Antibody substitutions against an HMA domain-containing protein

The starting design is an antibody Fv that sits on a helix and the adjoining loop of an HMA domain-containing protein from Pseudomonadota. All structures and rankings here are computed, and no predicted effect on binding has been tested experimentally.

Target: MNIADIMLHVPADLSTKDRDNIERDIQGCDGVVSVHFSKVDAHLLEVAYDPQVVDSDTLRRHVAERGLAVSKIGL

Starting design: VH: QVQLQESGPGLVAPSQSLSITCTVSGFSLTSKNVNWVRQPPGKGLEWLGMIHYLRPNQYNSALKSRLSISKDNSKSQVFLKMNSLHTDDTARYYCARDDLLIMDYWGQGTTVTVSS VL: DIVLTQSPASLSASVGETVTITCRASGNVGNDLAWYQQKQGKSPQLLVYYGSRLKDGVPSRFSGSGSGTQYSLKINSLQPDDFGSYYCQHGYTWPSTFGGGTKLEIK

Here is the predicted structure of the unmutated complex.
């Protein structure tokens, strides 16, 4: 099984409820292994995924379509 | 089946406000965003804005001070309001469903003429 | 704001010809570049999304290509039904923007 990681930069002013909803929604996407907001930096959403099932652009789009400014970092 | 339908005033005087309603069916406004786009006669498409379910709306930078978009989820309606109309605001106005940052379904559009 | 510049603004072609329309972005739009067709008097319709993916039901003589800031729409073997206007659009950053359009006319 191949596992890739992506870091998504998001707004830091999301509520706890919003962050939980985003994590739940992204965890439900095919190919996502894990998703967590960083405990260190409120701007960072960490996603581990199977790149044979989903790509990082699709993961970015799922977060961005919620009306958020989202960019990919470090991959 | 996904459908969007615009309804607007037809003719409006300059300096007044424009209000257009987009009625949607076949999807929920709590799960999909909606875009507004206009097209002046004989000209190209101009993106106006998008209503979001999580964050504040996004707007065309040049029109931002005159635009507001709102919705009523229970009525499946999205509303476009534009203040301080000019004759240059004469256009066909469309609403379109957003799906992962593309506009996959469009309404038929409604023409608004701004004239004395 | 990212500006999309389409070329040409208009072109005339005959049925059976192959044409290419280009869209240049002022900044990277990733693969979030779409193409829409608008026939006279009708609403726009999605043809190509994410740079090169064909919407279901679109004939395979249409193809999209490109990356970064340079994108193209190619129409092989033009049919009478293909004449109209074509627009590129990006959804990579906010605000979303459209290109200026390309009018494709019968020669």

HC and LC mark the antibody's heavy and light chains, numbered sequentially along each; unmarked residues are the target's. HC Leu100 and Leu101 in CDR-H3 lie against the helix, while LC Asp32 in CDR-L1 forms salt bridges with Arg60 and Arg61. Each variant is built from and compared with the incumbent, the best design so far.

The first variant has glutamine in place of HC Asn33 (CDR-H1), isoleucine in place of HC Leu100 and phenylalanine in place of LC Tyr50 (CDR-L2). The asparagine hydrogen-bonds to Glu65's backbone, the leucine touches Arg61 and His62, and the tyrosine rests on Arg61. It ranks far worse. No reliable pose emerges, so the cause is uncertain.

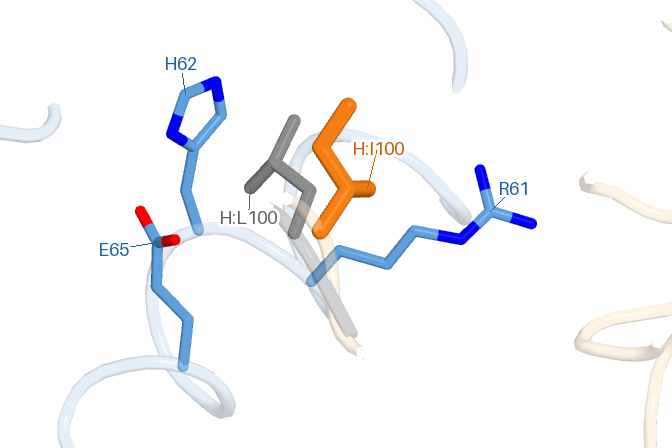
Isoleucine replacing HC Leu100, overlaid on the incumbent's pose near Arg61, His62 and Glu65, with old side chains gray, new ones orange and target residues blue. These views use one predicted model apiece and draw its polar contacts as dashes; the text counts only contacts that most of the models share.

Next come isoleucine in place of HC Leu54 (CDR-H2), which grazes Arg66, glutamate in place of HC Leu101, which packs against Arg61, Ala64 and Glu65, and asparagine in place of LC Tyr50. The ranking is far worse, with no trustworthy pose. Losing nonpolar surface and placing an acid near Glu65 may both contribute.

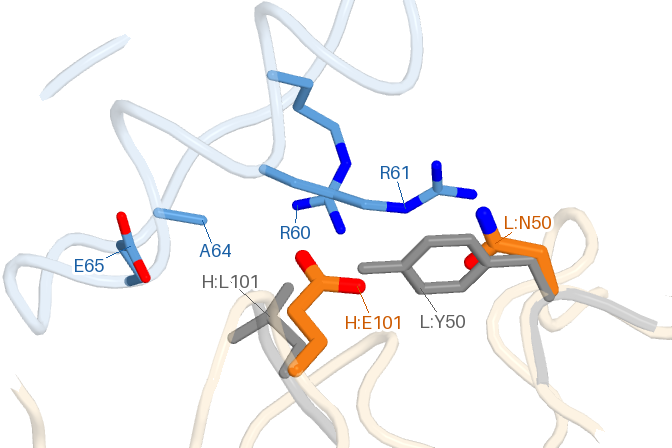
Glutamate replacing HC Leu101 and asparagine replacing LC Tyr50, overlaid on the incumbent's pose near Arg60, Arg61, Ala64 and Glu65.

Serine goes in place of both HC Asn33 and HC His52, the latter brushing Arg66 and Gly67, with aspartate in place of LC Asn31, which brushes Arg61. This variant ranks about the same and is not kept. HC Ser33 preserves the bond to Glu65, and HC Ser52 bonds to Arg66's backbone. Repulsion between LC Asp31 and Asp57 may offset that gain.

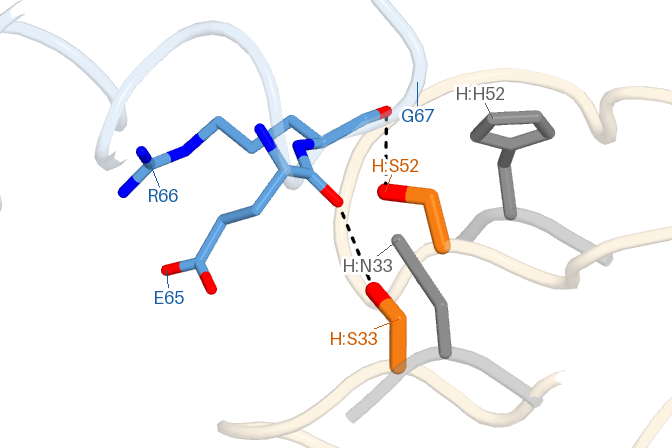
Serines replacing HC His52 and Asn33, with Glu65, Arg66 and Gly67.

Phenylalanine in place of HC Leu100 and tryptophan in place of LC Tyr50 enlarge two side chains touching Arg61. The pair ranks far worse. Crowding is plausible, though the pose is too uncertain to show it.

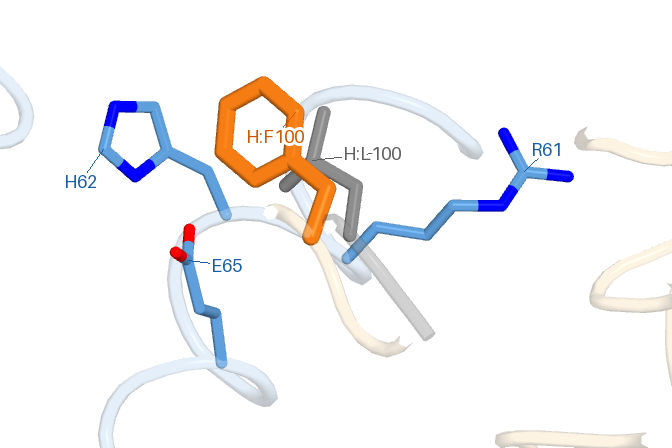
Phenylalanine replacing HC Leu100, near Arg61, His62 and Glu65.

Serine in place of HC His52 returns, with lysine in place of both HC Asn57 and LC Arg53, and alanine in place of LC Lys55. Of those three, only LC Arg53 reaches the target, grazing Asp55. The variant ranks better and becomes the incumbent. HC Ser52 bonds to the backbones of Glu65 and Arg66, while the other new residues make no steady contact. HC Tyr53 now packs against Glu65, and LC Asn31 and Gly91 bond to Asp57 and Arg60, respectively. A small hydroxyl side chain may suit this helix end, although its effect is not isolated.

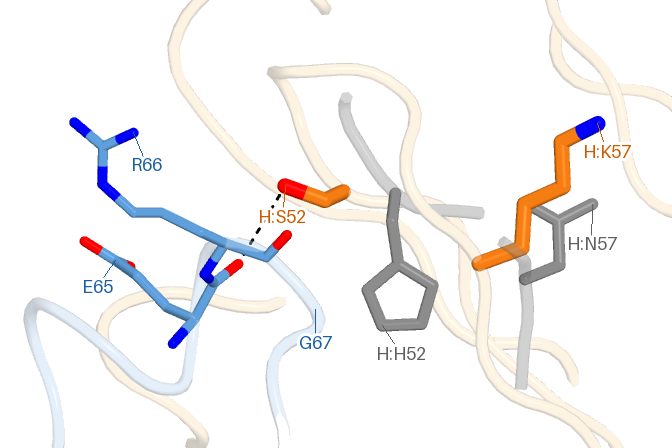
Serine replacing HC His52 and lysine replacing HC Asn57, with Glu65, Arg66 and Gly67.

Glycine in place of HC Tyr53 accompanies histidine in place of HC Leu101; both outgoing residues lie against Glu65. The result ranks far worse and lacks a dependable pose. Removing the ring or making the leucine site polar could each spoil the packing.

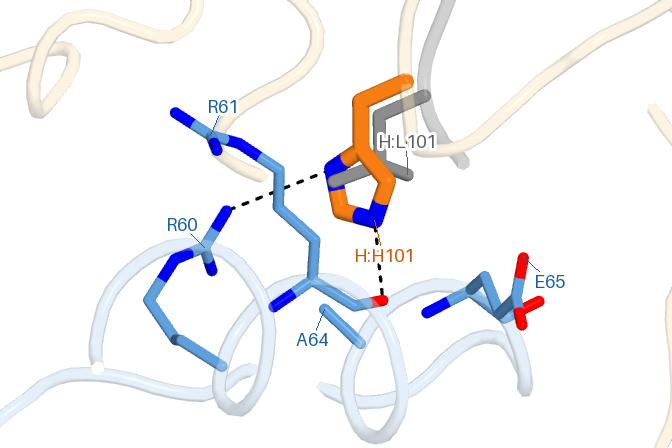
Histidine replacing HC Leu101, near Arg60, Arg61, Ala64 and Glu65.

In CDR-H2, glycine goes in place of HC Ser52 and Pro56, phenylalanine in place of HC Leu54, and alanine in place of HC Gln58. The first three touch Arg66, the proline only lightly, and the glutamine bonds to Gly67's backbone. Together they rank worse. HC Phe54 reaches Asp18, Asn21 and Ile22, but HC Gly52 and Ala58 lose steady contact, suggesting that the added packing cannot replace those backbone bonds.

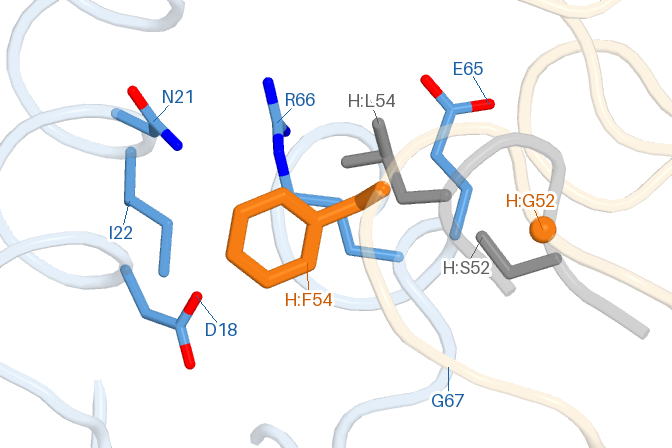
Phenylalanine replacing HC Leu54 and glycine replacing HC Ser52, with Asp18, Asn21, Ile22, Glu65, Arg66 and Gly67.

Phenylalanine in place of HC Leu54, which rests on Arg66, is now paired with serine in place of LC Asn31, the partner of Asp57. The ranking is essentially unchanged, and the incumbent stays. The ring adds contact with Asp18 and Ile22, and HC Arg55 pairs with Asp18, but the serine loses the Asp57 bond. The effects may cancel.

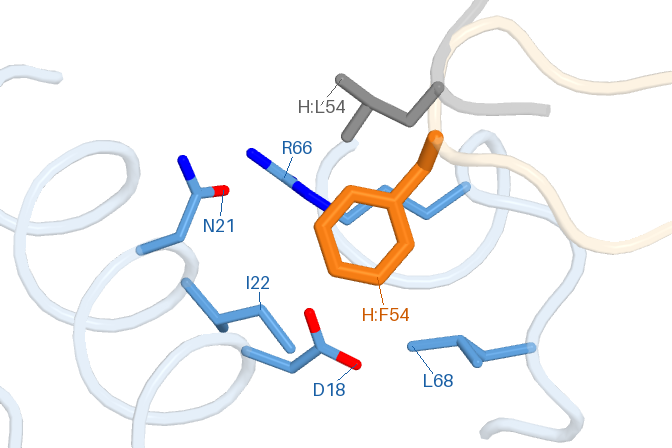
Phenylalanine replacing HC Leu54, with Asp18, Asn21, Ile22, Arg66 and Leu68.

Proline in place of HC Leu54 comes with alanine in place of LC Gly51, which has no steady contact. This ranks better and is carried forward. The proline meets Asp18, Ile22 and Arg66, while HC Arg55 gains a salt bridge to Asp13 and a backbone bond with Arg66. HC Ser52 and Tyr53 lose their Glu65 contacts. A reshaped CDR-H2 is one explanation, though the alanine may contribute.

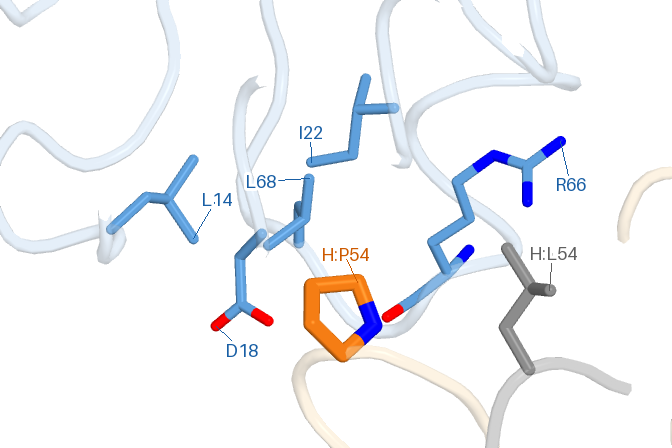
Proline replacing HC Leu54, with the earlier binder overlaid on the new pose near Leu14, Asp18, Ile22, Arg66 and Leu68.

Another variant puts tyrosine in place of HC Asp98, an acid near Glu65, asparagine in place of HC Leu101 and isoleucine in place of LC Tyr50, both of which touch Arg61. It ranks far worse, and no pose is credible. Disrupted packing around Arg61 may outweigh any relief of repulsion.

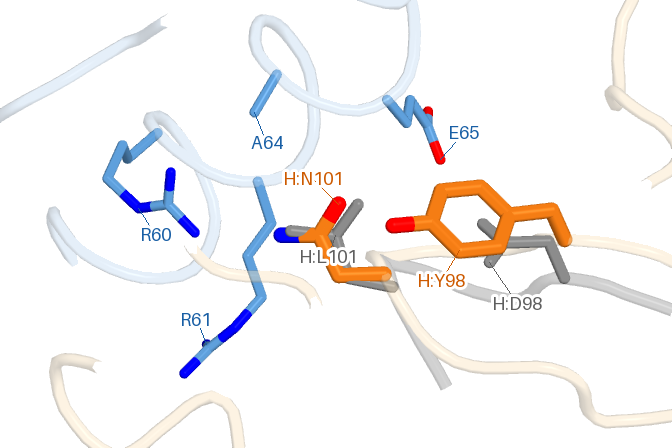
Asparagine replacing HC Leu101 and tyrosine replacing HC Asp98, near Arg60, Arg61, Ala64 and Glu65.

Proline goes in place of HC Arg55, which contacts Asp13 and Arg66 through Leu68, and phenylalanine in place of LC Tyr50, which lies on Arg61. The combination ranks far worse. The phenylalanine keeps its packing, whereas the proline has no steady contact. Three consecutive prolines may overconstrain CDR-H2, but the missing tyrosine hydroxyl could also matter.

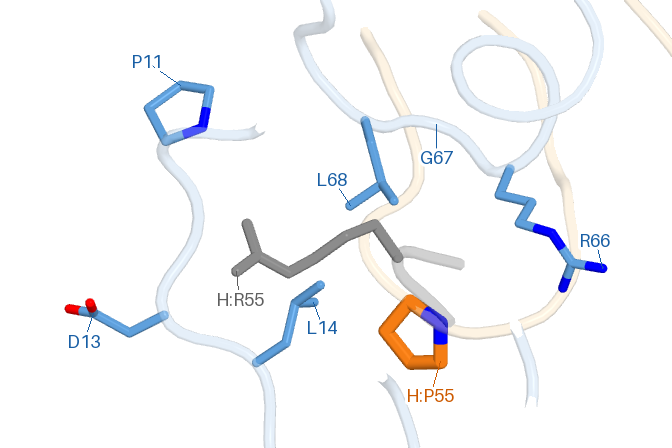
Proline replacing HC Arg55, with Pro11, Asp13, Leu14, Arg66, Gly67 and Leu68.

Glycine in place of HC Pro56, which has no steady contact, is tried alone. It ranks far better and takes over as incumbent. The glycine merely grazes Arg66, but HC Tyr53 now bonds to Asp25 and packs against Glu65, and HC Met50 meets Gly67. Added backbone freedom probably lets the loop settle differently. HC Arg55 gives up its contacts with Asp13, Arg66 and Gly67, so these appear dispensable.

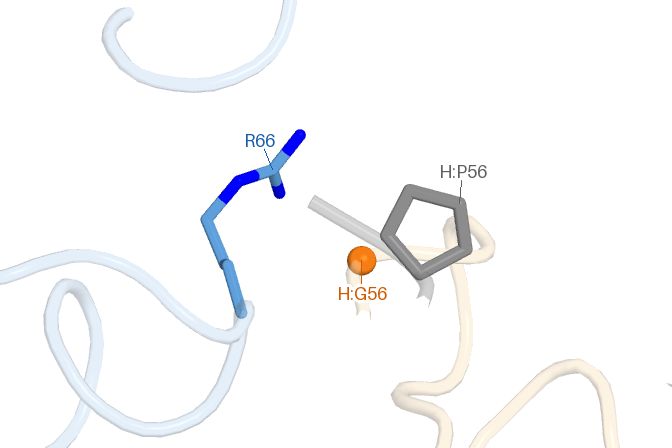
Glycine replacing HC Pro56, near Arg66.

Serine in place of HC Asp98, still near Glu65, joins leucine in place of HC Met103, which has no steady contact, and threonine in place of LC Gly91 (CDR-L3), which brushes Arg60. The variant ranks better and is adopted. Neither new HC residue contacts the target steadily, while LC Thr91 bonds to Arg60 through its own backbone. That bond and reduced repulsion are both plausible causes.

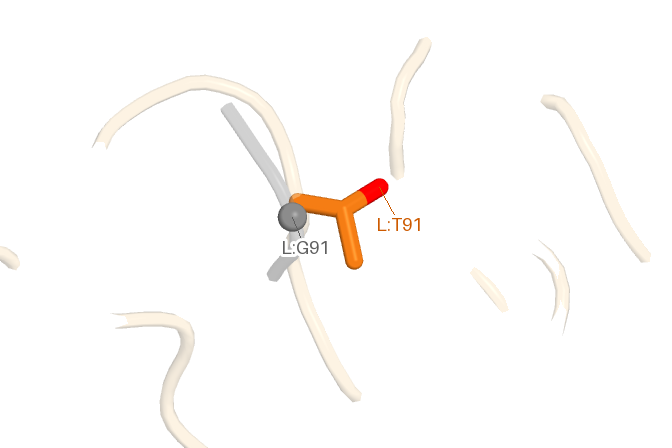
Threonine replacing LC Gly91, with no target residue close enough to be drawn.

Glutamine goes in place of HC Asn33 and Pro54, glycine in place of HC Ser52, and asparagine in place of HC Leu100. The outgoing asparagine and serine bond to the target's backbone, the proline touches Arg66, and the leucine spans Arg61, His62 and Glu65. This ranks far worse. HC Gln54 bonds to Arg66 and HC Asn100 to Glu65, but the bonds from HC positions 33 and 52 disappear, as do HC Tyr53's bonds and the leucine's packing. The new polar contacts seem a poor exchange.

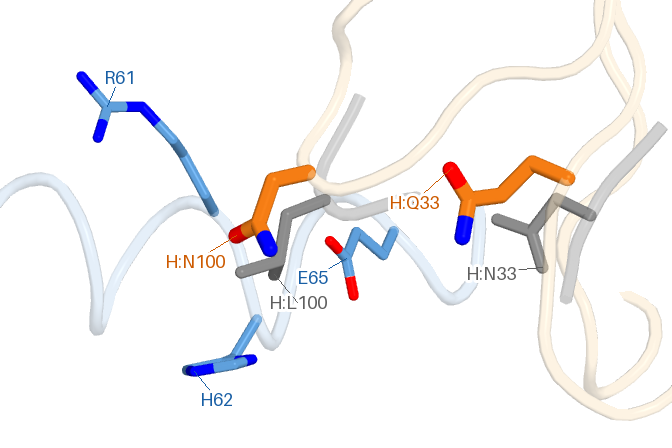
Asparagine replacing HC Leu100 and glutamine replacing HC Asn33, with Arg61, His62 and Glu65.

Threonine in place of LC Asp32 changes the residue salt-bridged to Arg60 and Arg61. On its own it ranks worse. The threonine hydrogen-bonds to both arginines, while LC Asn31 loses its bond to Asp57. A neutral hydroxyl apparently cannot match the acid's charge pairing.

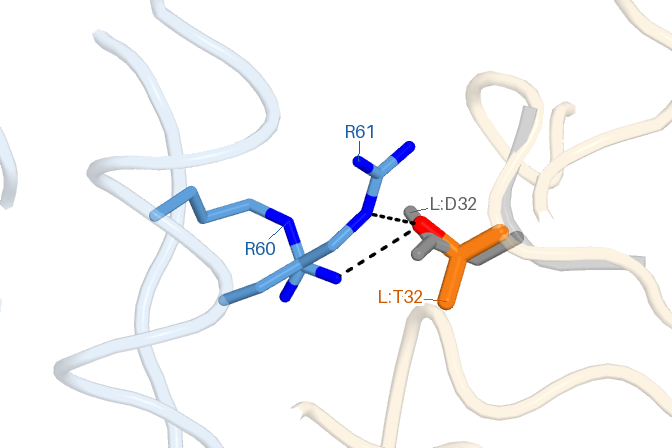
Threonine replacing LC Asp32, with Arg60 and Arg61.

The best design ranks far better than the start and has a confidently predicted interface. It carries HC Ser52, Pro54, Gly56, Lys57, Ser98 and Leu103, with LC Ala51, Lys53, Ala55 and Thr91.

Final design: VH: QVQLQESGPGLVAPSQSLSITCTVSGFSLTSKNVNWVRQPPGKGLEWLGMISYPRGKQYNSALKSRLSISKDNSKSQVFLKMNSLHTDDTARYYCARSDLLILDYWGQGTTVTVSS VL: DIVLTQSPASLSASVGETVTITCRASGNVGNDLAWYQQKQGKSPQLLVYYASKLADGVPSRFSGSGSGTQYSLKINSLQPDDFGSYYCQHTYTWPSTFGGGTKLEIK

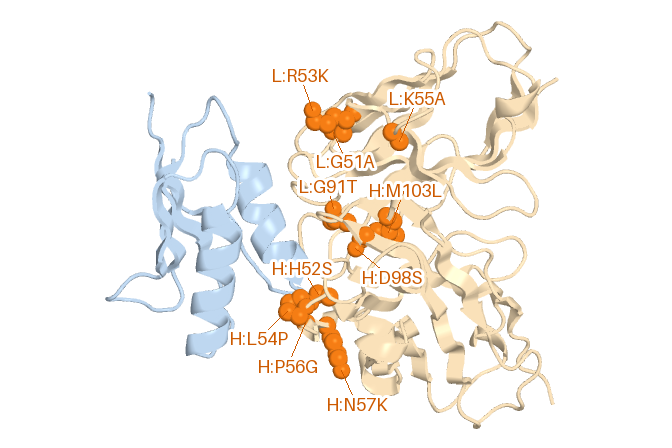
The final complex, with the target pale blue, the binder pale orange and side chains that differ from the start as orange spheres.

The predictions favor an acid at LC 32 facing Arg60 and Arg61, and glycine at HC 56 in a loop that brings HC Tyr53 to Asp25, Glu65 and Arg66. These two preferences rest on single substitutions. Combined substitutions also support leucines at HC 100 and 101 and tyrosine at LC 50 around Arg61, with short polar side chains at HC 33 and 52 and glutamine at HC 58 bonding to the backbone from Glu65 to Gly67. Proline at HC 54 and a neutral residue at HC 98 accompany improvements. The predictions argue against making the leucine sites polar or bulkier, lengthening HC Asn33, removing the HC Ser52 hydroxyl, crowding CDR-H2 with prolines, or adding acids beside Asp57 and Glu65.